Scientist: A tryptophan on one helix marks this site on our target, a HicB-like antitoxin domain-containing protein from Hyphomicrobiales.

The target sequence is: MKHFVGIVEKEPGSLWSIWFPDCPGCTTAAEDFETAVGQAKDALRLWVDAAADDGGAVILPRTLDQLRTDPAVLEALAQGHAAILVPLIQESGRSVRANISLDAGLLQSIDMAAKARGLTRSAFLASAAREKILAEV

The starting 74-residue minibinder, our first baseline, is: MSEDEKEIEKIKKEFEEFVKEVEKNKDKLTPEQRKDVDAFIKFMRKLFEKGLGPAEILQILLDGQKYILSKYLR

This is the structural model for those sequences.
């Protein structure tokens, strides 16, 4: 499983922020640290999936040791900002058809939740499975 | 339309103006830089669909724009 370094920042008057040196422009923002960390997993997946849409981008995350020579990362660390590791499940980008059976009431709830998020049934189920796989506790 | 929804629509308009400016200047980017900018644009479009509040999504947009502009477009 790939891990990307995220830089955690909090400035007075601003929200908690996490940005990814290896994913330019990929950030999250939230009222508290734990929410920002939770959102960072989703933000990273969205950015990497967007980069992969053209079928060409392979994102190889740098380690923190490697990133310490990046001027933006060096400056952030010198300012006392924290570095965290954020896990990513890398997908092949190729869809495979699968058949499943679910309780009918559960499936209706899944479809409602997917629609509320602007997701297809398949995208919602994939997202939920990814979150479950990444959960260590 | 709620006040949050009106505010988010204003943020979307600002984002689309940024996209137009990037398109005007794409010739100045390397192929690698173009892919990163395109990823940011697609990321933001998906992010608008996630139900974040206007303060959160505005900060994300402005931070991403600063990164892209300061590093790639000057």

How do they meet?

Colleague: Every structure and outcome here is computed, with no binding measured. Binder helix 2 lies against that tryptophan, W47, and helix 3 crosses the target's T27–A29 strand. Mutations are always in the binder, and the residues they touch are the target's.

Scientist: Take F40Y and E56L. F40 rests on G25, while E56 touches L15 near the like-charged E31. Would binding differ?

Colleague: Yes, it is predicted to be far weaker. The binder sits differently, with Y40 grazing G25 and T27, and L56 meeting L46. Either mutation could be responsible.

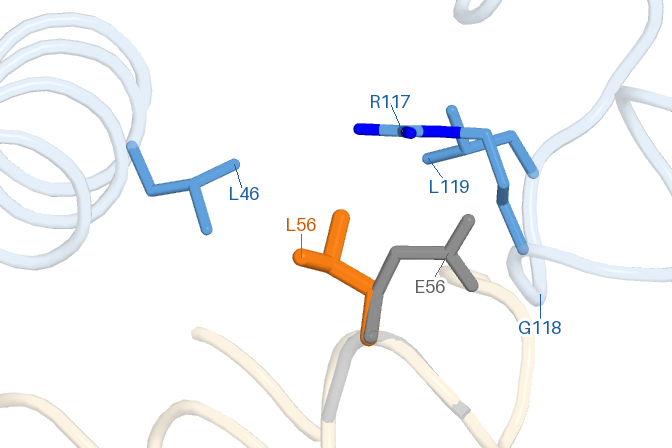
E56L with target L46 and R117–L119, old binder overlaid on the new pose (old side chain gray, new orange, target blue). Each close-up shows one of several predicted models, with close polar atoms joined by dashes; the text follows the consensus of the predictions, so the two can differ.

Scientist: Q59 hydrogen-bonds to the L15 backbone, and G64 skims G25. What is the net effect of Q59F with G64L?

Colleague: A large predicted loss. No reliable placement emerges. Phenylalanine cannot make that bond, and leucine may not fit where glycine does.

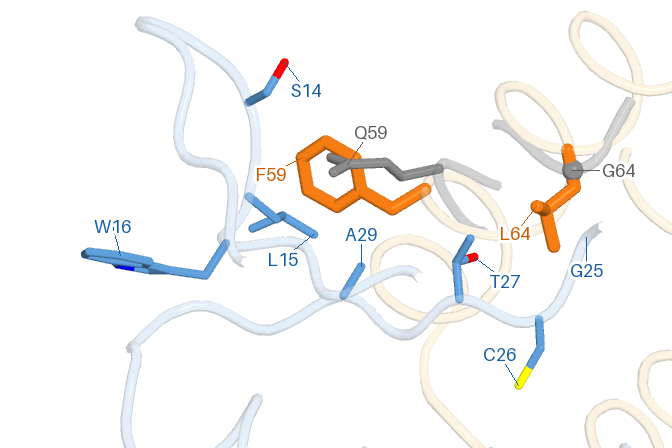
Q59F and G64L on the earlier pose, with target L15, G25 and A29.

Scientist: D36 touches P24, E56 touches L15, and K71 lacks a steady partner. Do D36Y, E56Y and K71R enhance binding?

Colleague: No, predicted binding is greatly diminished. Y36 hydrogen-bonds to T27, Y56 reaches D42 and L46, and R71 pairs with E9. But the binder shifts and its A39 leaves W47 and A51, perhaps outweighing those gains.

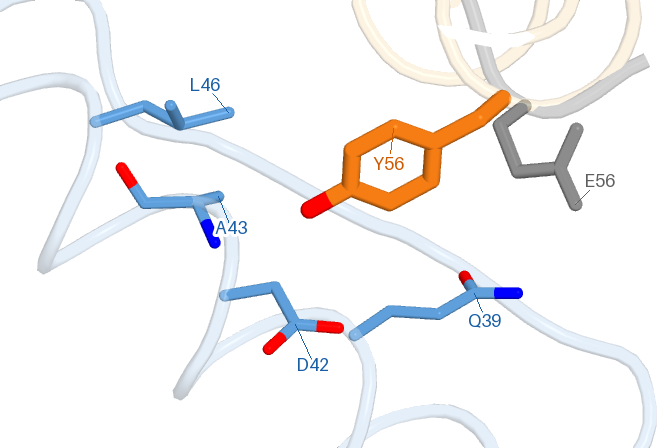
E56Y with target D42, A43 and L46, old binder overlaid on the new pose.

Scientist: D36E and A39K alter the contacts with P24 and with W47 and A51, respectively. Stronger or weaker?

Colleague: Much weaker, by prediction, with no convincing arrangement. Lysine may be too long and charged for alanine's nonpolar niche, though D36E could contribute.

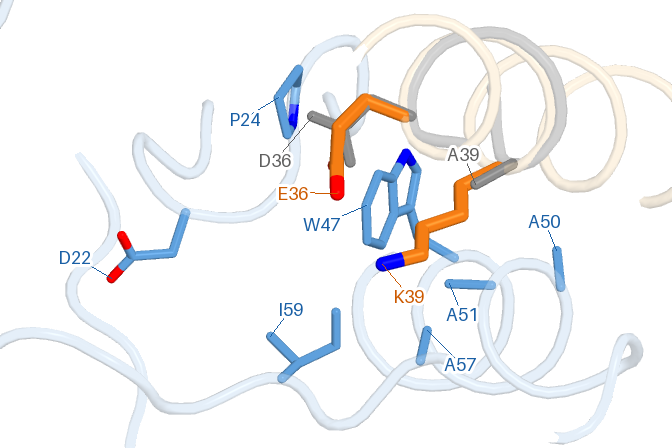
A39K and D36E on the earlier pose, with target P24, W47 and A51.

Scientist: E21 has no stable contact, and Y67 leans on P24. Does E21F with Y67R retain, exceed or fall short of baseline binding?

Colleague: It is predicted to exceed it, so this becomes the baseline. R67 lies against W19, and binder I60 gains a backbone hydrogen bond to T27. Arginine suits aromatic rings, a plausible explanation, although F21, still without a partner, could act indirectly.

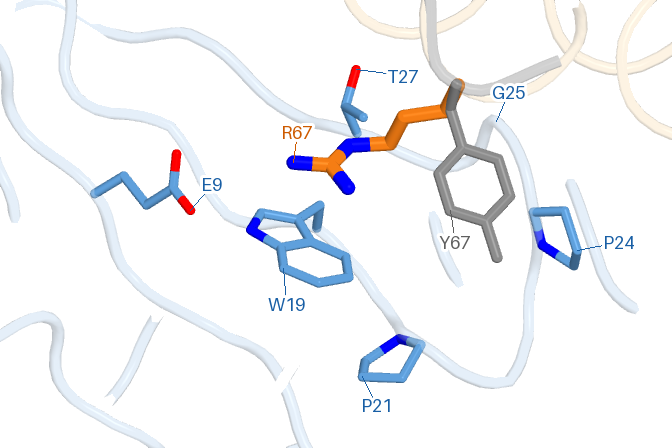
Y67R with target E9, W19 and P24.

Scientist: R34 has no regular partner, D38 sits near the like-charged D54, and D63 brushes S17 and T27. Would R34Q, D38N and D63S change binding?

Colleague: Essentially no, the prediction says, and the baseline stays. S63 hydrogen-bonds to A29 and Q39, but binder K50 leaves L46 and binder I60 loses its bond to T27, possibly an even trade.

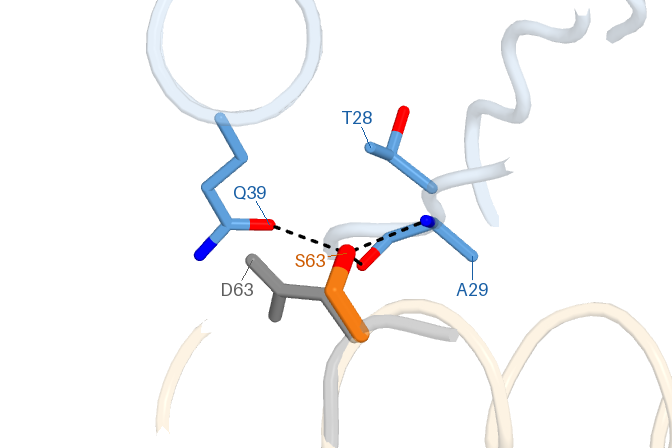
D63S with target T28, A29 and Q39, old binder overlaid on the new pose.

Scientist: F40 meets G25, K50 meets L46, and A55 grazes L15. What is the net effect of F40W, K50R and A55H?

Colleague: Practically none is predicted, so they aren't kept. W40 hydrogen-bonds to the G25 backbone, H55 rests on L15, and R50 pairs with D42. Repulsion from target R45 and loss of binder I60's backbone bond may offset this.

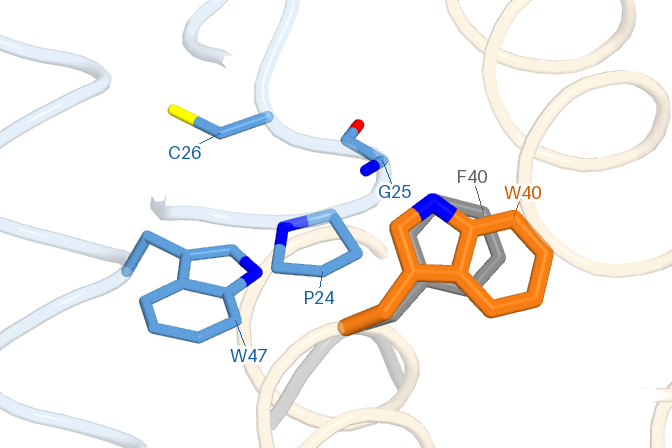
F40W with target G25 and W47.

Scientist: E56 touches L15, and I60 covers T27 through A29. Do E56H and I60T enhance binding?

Colleague: No, computed binding drops sharply. H56 only skims A29 and Q39, T60 keeps the backbone bond without the packing, and binder F43 loses C26. Threonine is probably too small and polar to cover the strand.

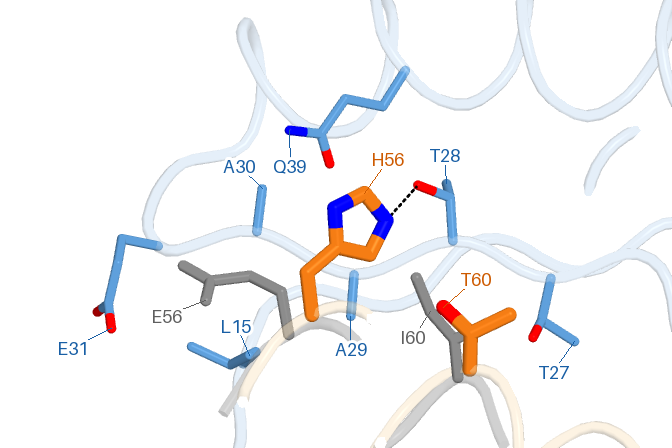
E56H and I60T with target L15, T27–A29 and Q39.

Scientist: K42 touches A50 and forms a salt bridge with D54, while G64 brushes G25 and T27. With K42M and G64Y, stronger or weaker?

Colleague: Far weaker in the prediction, with no dependable placement. Methionine cannot form the bridge, and tyrosine may crowd the target, but their effects aren't separated.

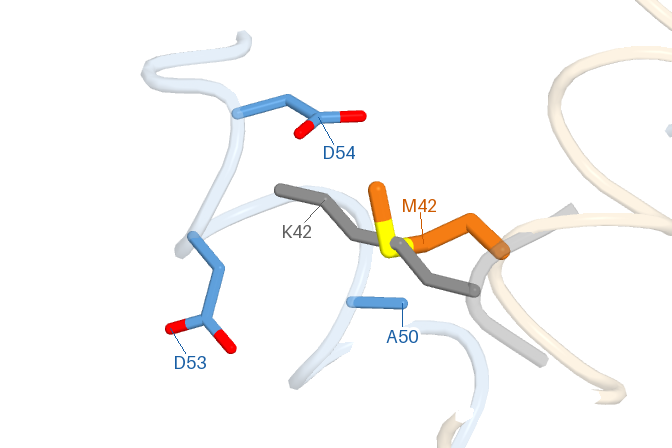
K42M with target A50, D53 and D54.

Scientist: E7 and K13 make no lasting contacts, and D36 touches P24. How does a design with E7K, K13E and D36L compare with the baseline?

Colleague: Its predicted binding exceeds the baseline's, and all three carry forward. L36 touches both P24 and W47. Leucine likely suits those nonpolar rings better than aspartate, though the charge swaps may contribute.

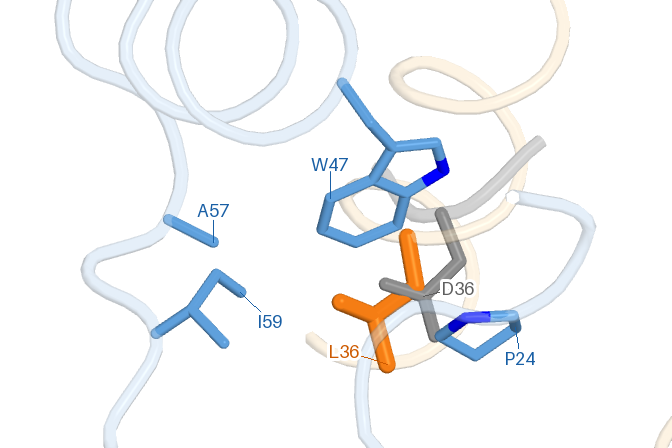
D36L with target P24 and W47.

Scientist: K50 touches L46, and in this baseline R67 both rests on W19 and pairs with E9. Would K50S and R67Y make a difference?

Colleague: Yes, much weaker binding is expected. S50 loses contact, Y67 returns to P24, and binder L36 leaves W47. Losing arginine's combined charge pairing and packing probably matters.

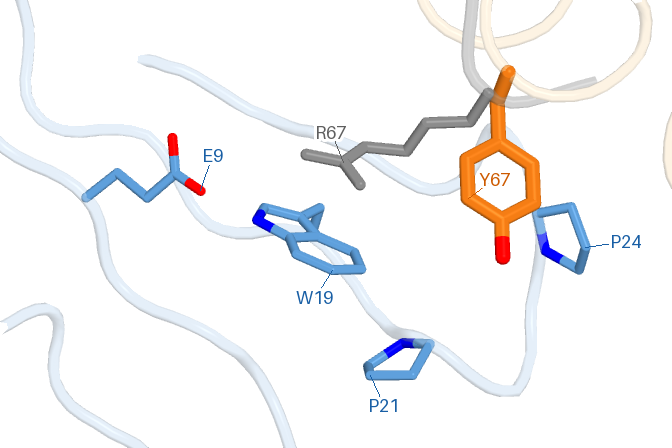
R67Y with target E9, W19 and P24.

Scientist: F40 sits on G25, and Q59 bonds to the L15 backbone. What do F40H and Q59I do overall?

Colleague: They bring a large predicted loss. H40 hydrogen-bonds to G25. I59 still touches L15 and A29 but lacks glutamine's bond, and binder R67 loses its bridge to E9. Packing alone may not replace those polar links.

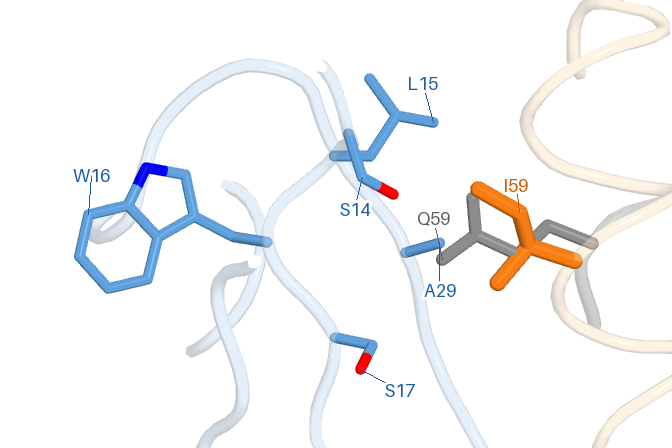
Q59I with target L15 and A29.

Scientist: K35 touches A57, Q59 holds L15 and A29, and R67 engages E9 and W19. Is binding enhanced by K35W, Q59H and R67I?

Colleague: No, modelled binding is much diminished. W35 gains contacts around A51 and I59, but H59 loses the L15 bond and I67 settles on P24. The helix 3 losses seem to dominate.

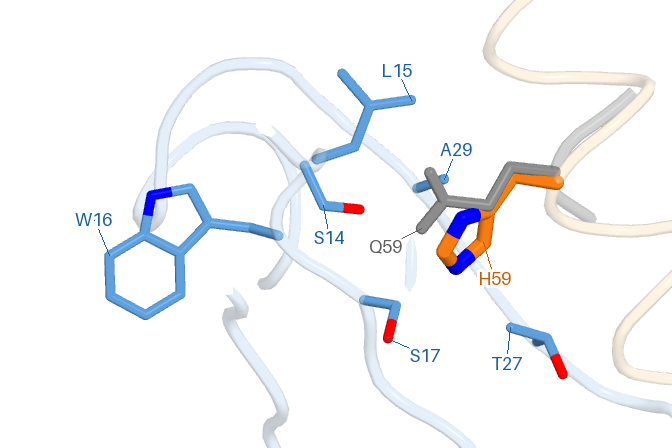
Q59H with target L15, S17 and A29.

Scientist: A39 nestles against W47 and A51, and R67 against W19 and E9. Are we stronger or weaker with A39G and R67K?

Colleague: Weaker, by prediction. In a different orientation, G39 just grazes P24 and G25, and K67 meets L15. Alanine's methyl group and arginine's flat tip may both help seat the binder.

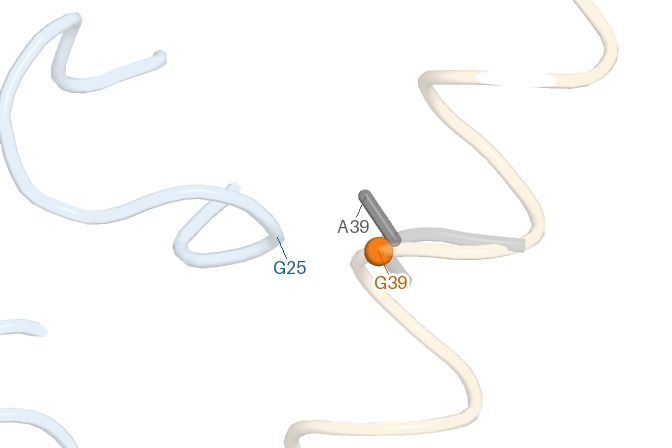
A39G with target G25, old binder overlaid on the new pose.

Scientist: Neither R34 nor S70 contacts the target consistently. Does R34Q with S70N match, exceed or trail the baseline?

Colleague: It roughly matches it in predicted binding, so the baseline stands. Neither new side chain finds a partner, which probably explains why.

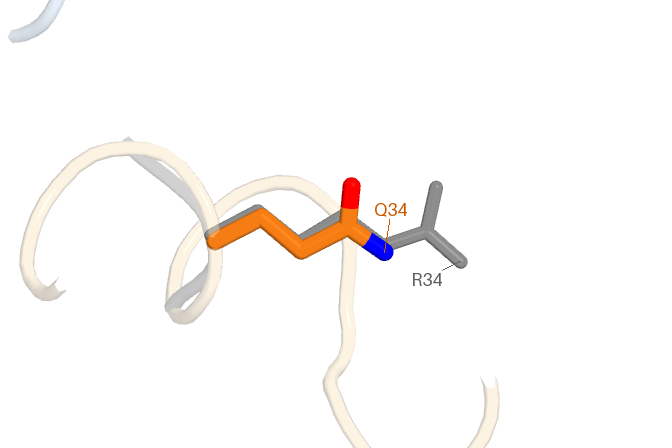
R34Q, with no target residue close enough to draw.

Scientist: F40 touches G25, K50 touches L46, and Q59 bonds to L15. Would F40I, K50Q and Q59D alter binding?

Colleague: Yes, it is predicted to weaken greatly. The binder is repositioned, with I40 still on G25, Q50 at A50 and D53, and D59 unpartnered. Aspartate is shorter and lacks glutamine's hydrogen-bond donor, which may be part of the cause.

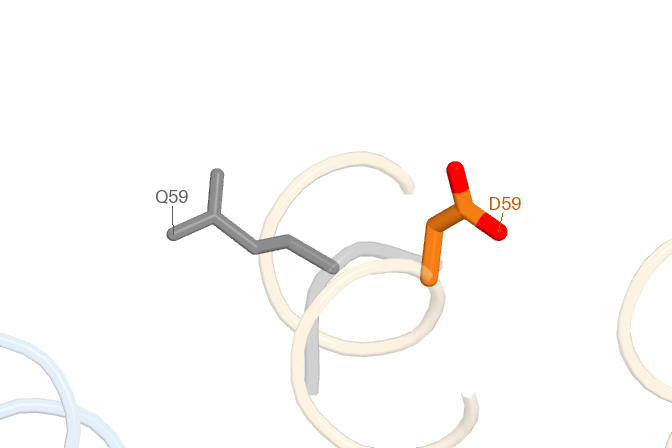
Q59D, old binder overlaid on the new pose, with no target residue close enough to draw.

Scientist: Which design comes out best overall?

Colleague: The one carrying E7K, K13E, E21F, D36L and Y67R. It has a confidently modelled interface and is predicted to bind better than the start.

Its sequence is: MSEDEKKIEKIKEEFEEFVKFVEKNKDKLTPEQRKLVDAFIKFMRKLFEKGLGPAEILQILLDGQKRILSKYLR

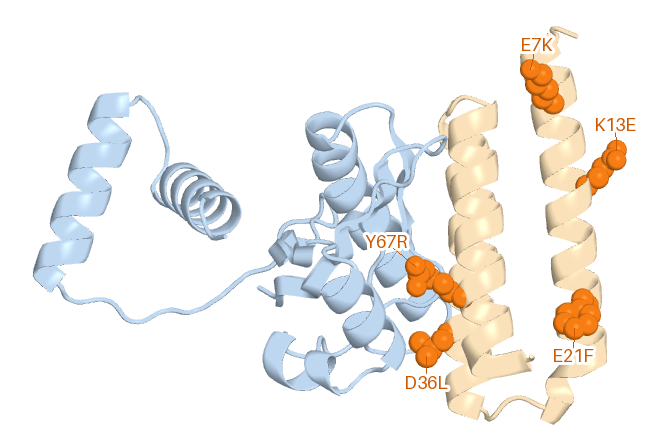
The final complex, target pale blue and binder pale orange, with side chains that differ from the start as orange spheres.

Scientist: So what does this target want from a binder?

Colleague: The predictions favor a nonpolar face on binder helix 2: leucine at 36 against P24 and W47, alanine at 39 against W47 and A51, and phenylalanine or perhaps tryptophan at 40 over G25. Binder F43, never varied, contacts C26, L46 and W47, while binder K42 pairs with D54.

On helix 3, they favor glutamine at 59 for the L15 backbone, isoleucine at 60 over the strand, glycine at 64, and arginine at 67 for W19 and E9.

Because the mutations come in groups, these preferences are inferences. They argue against bulk at 64, lysine or glycine at 39, a small polar residue at 60, and giving up the polar links at 59 and 67 for extra contacts elsewhere.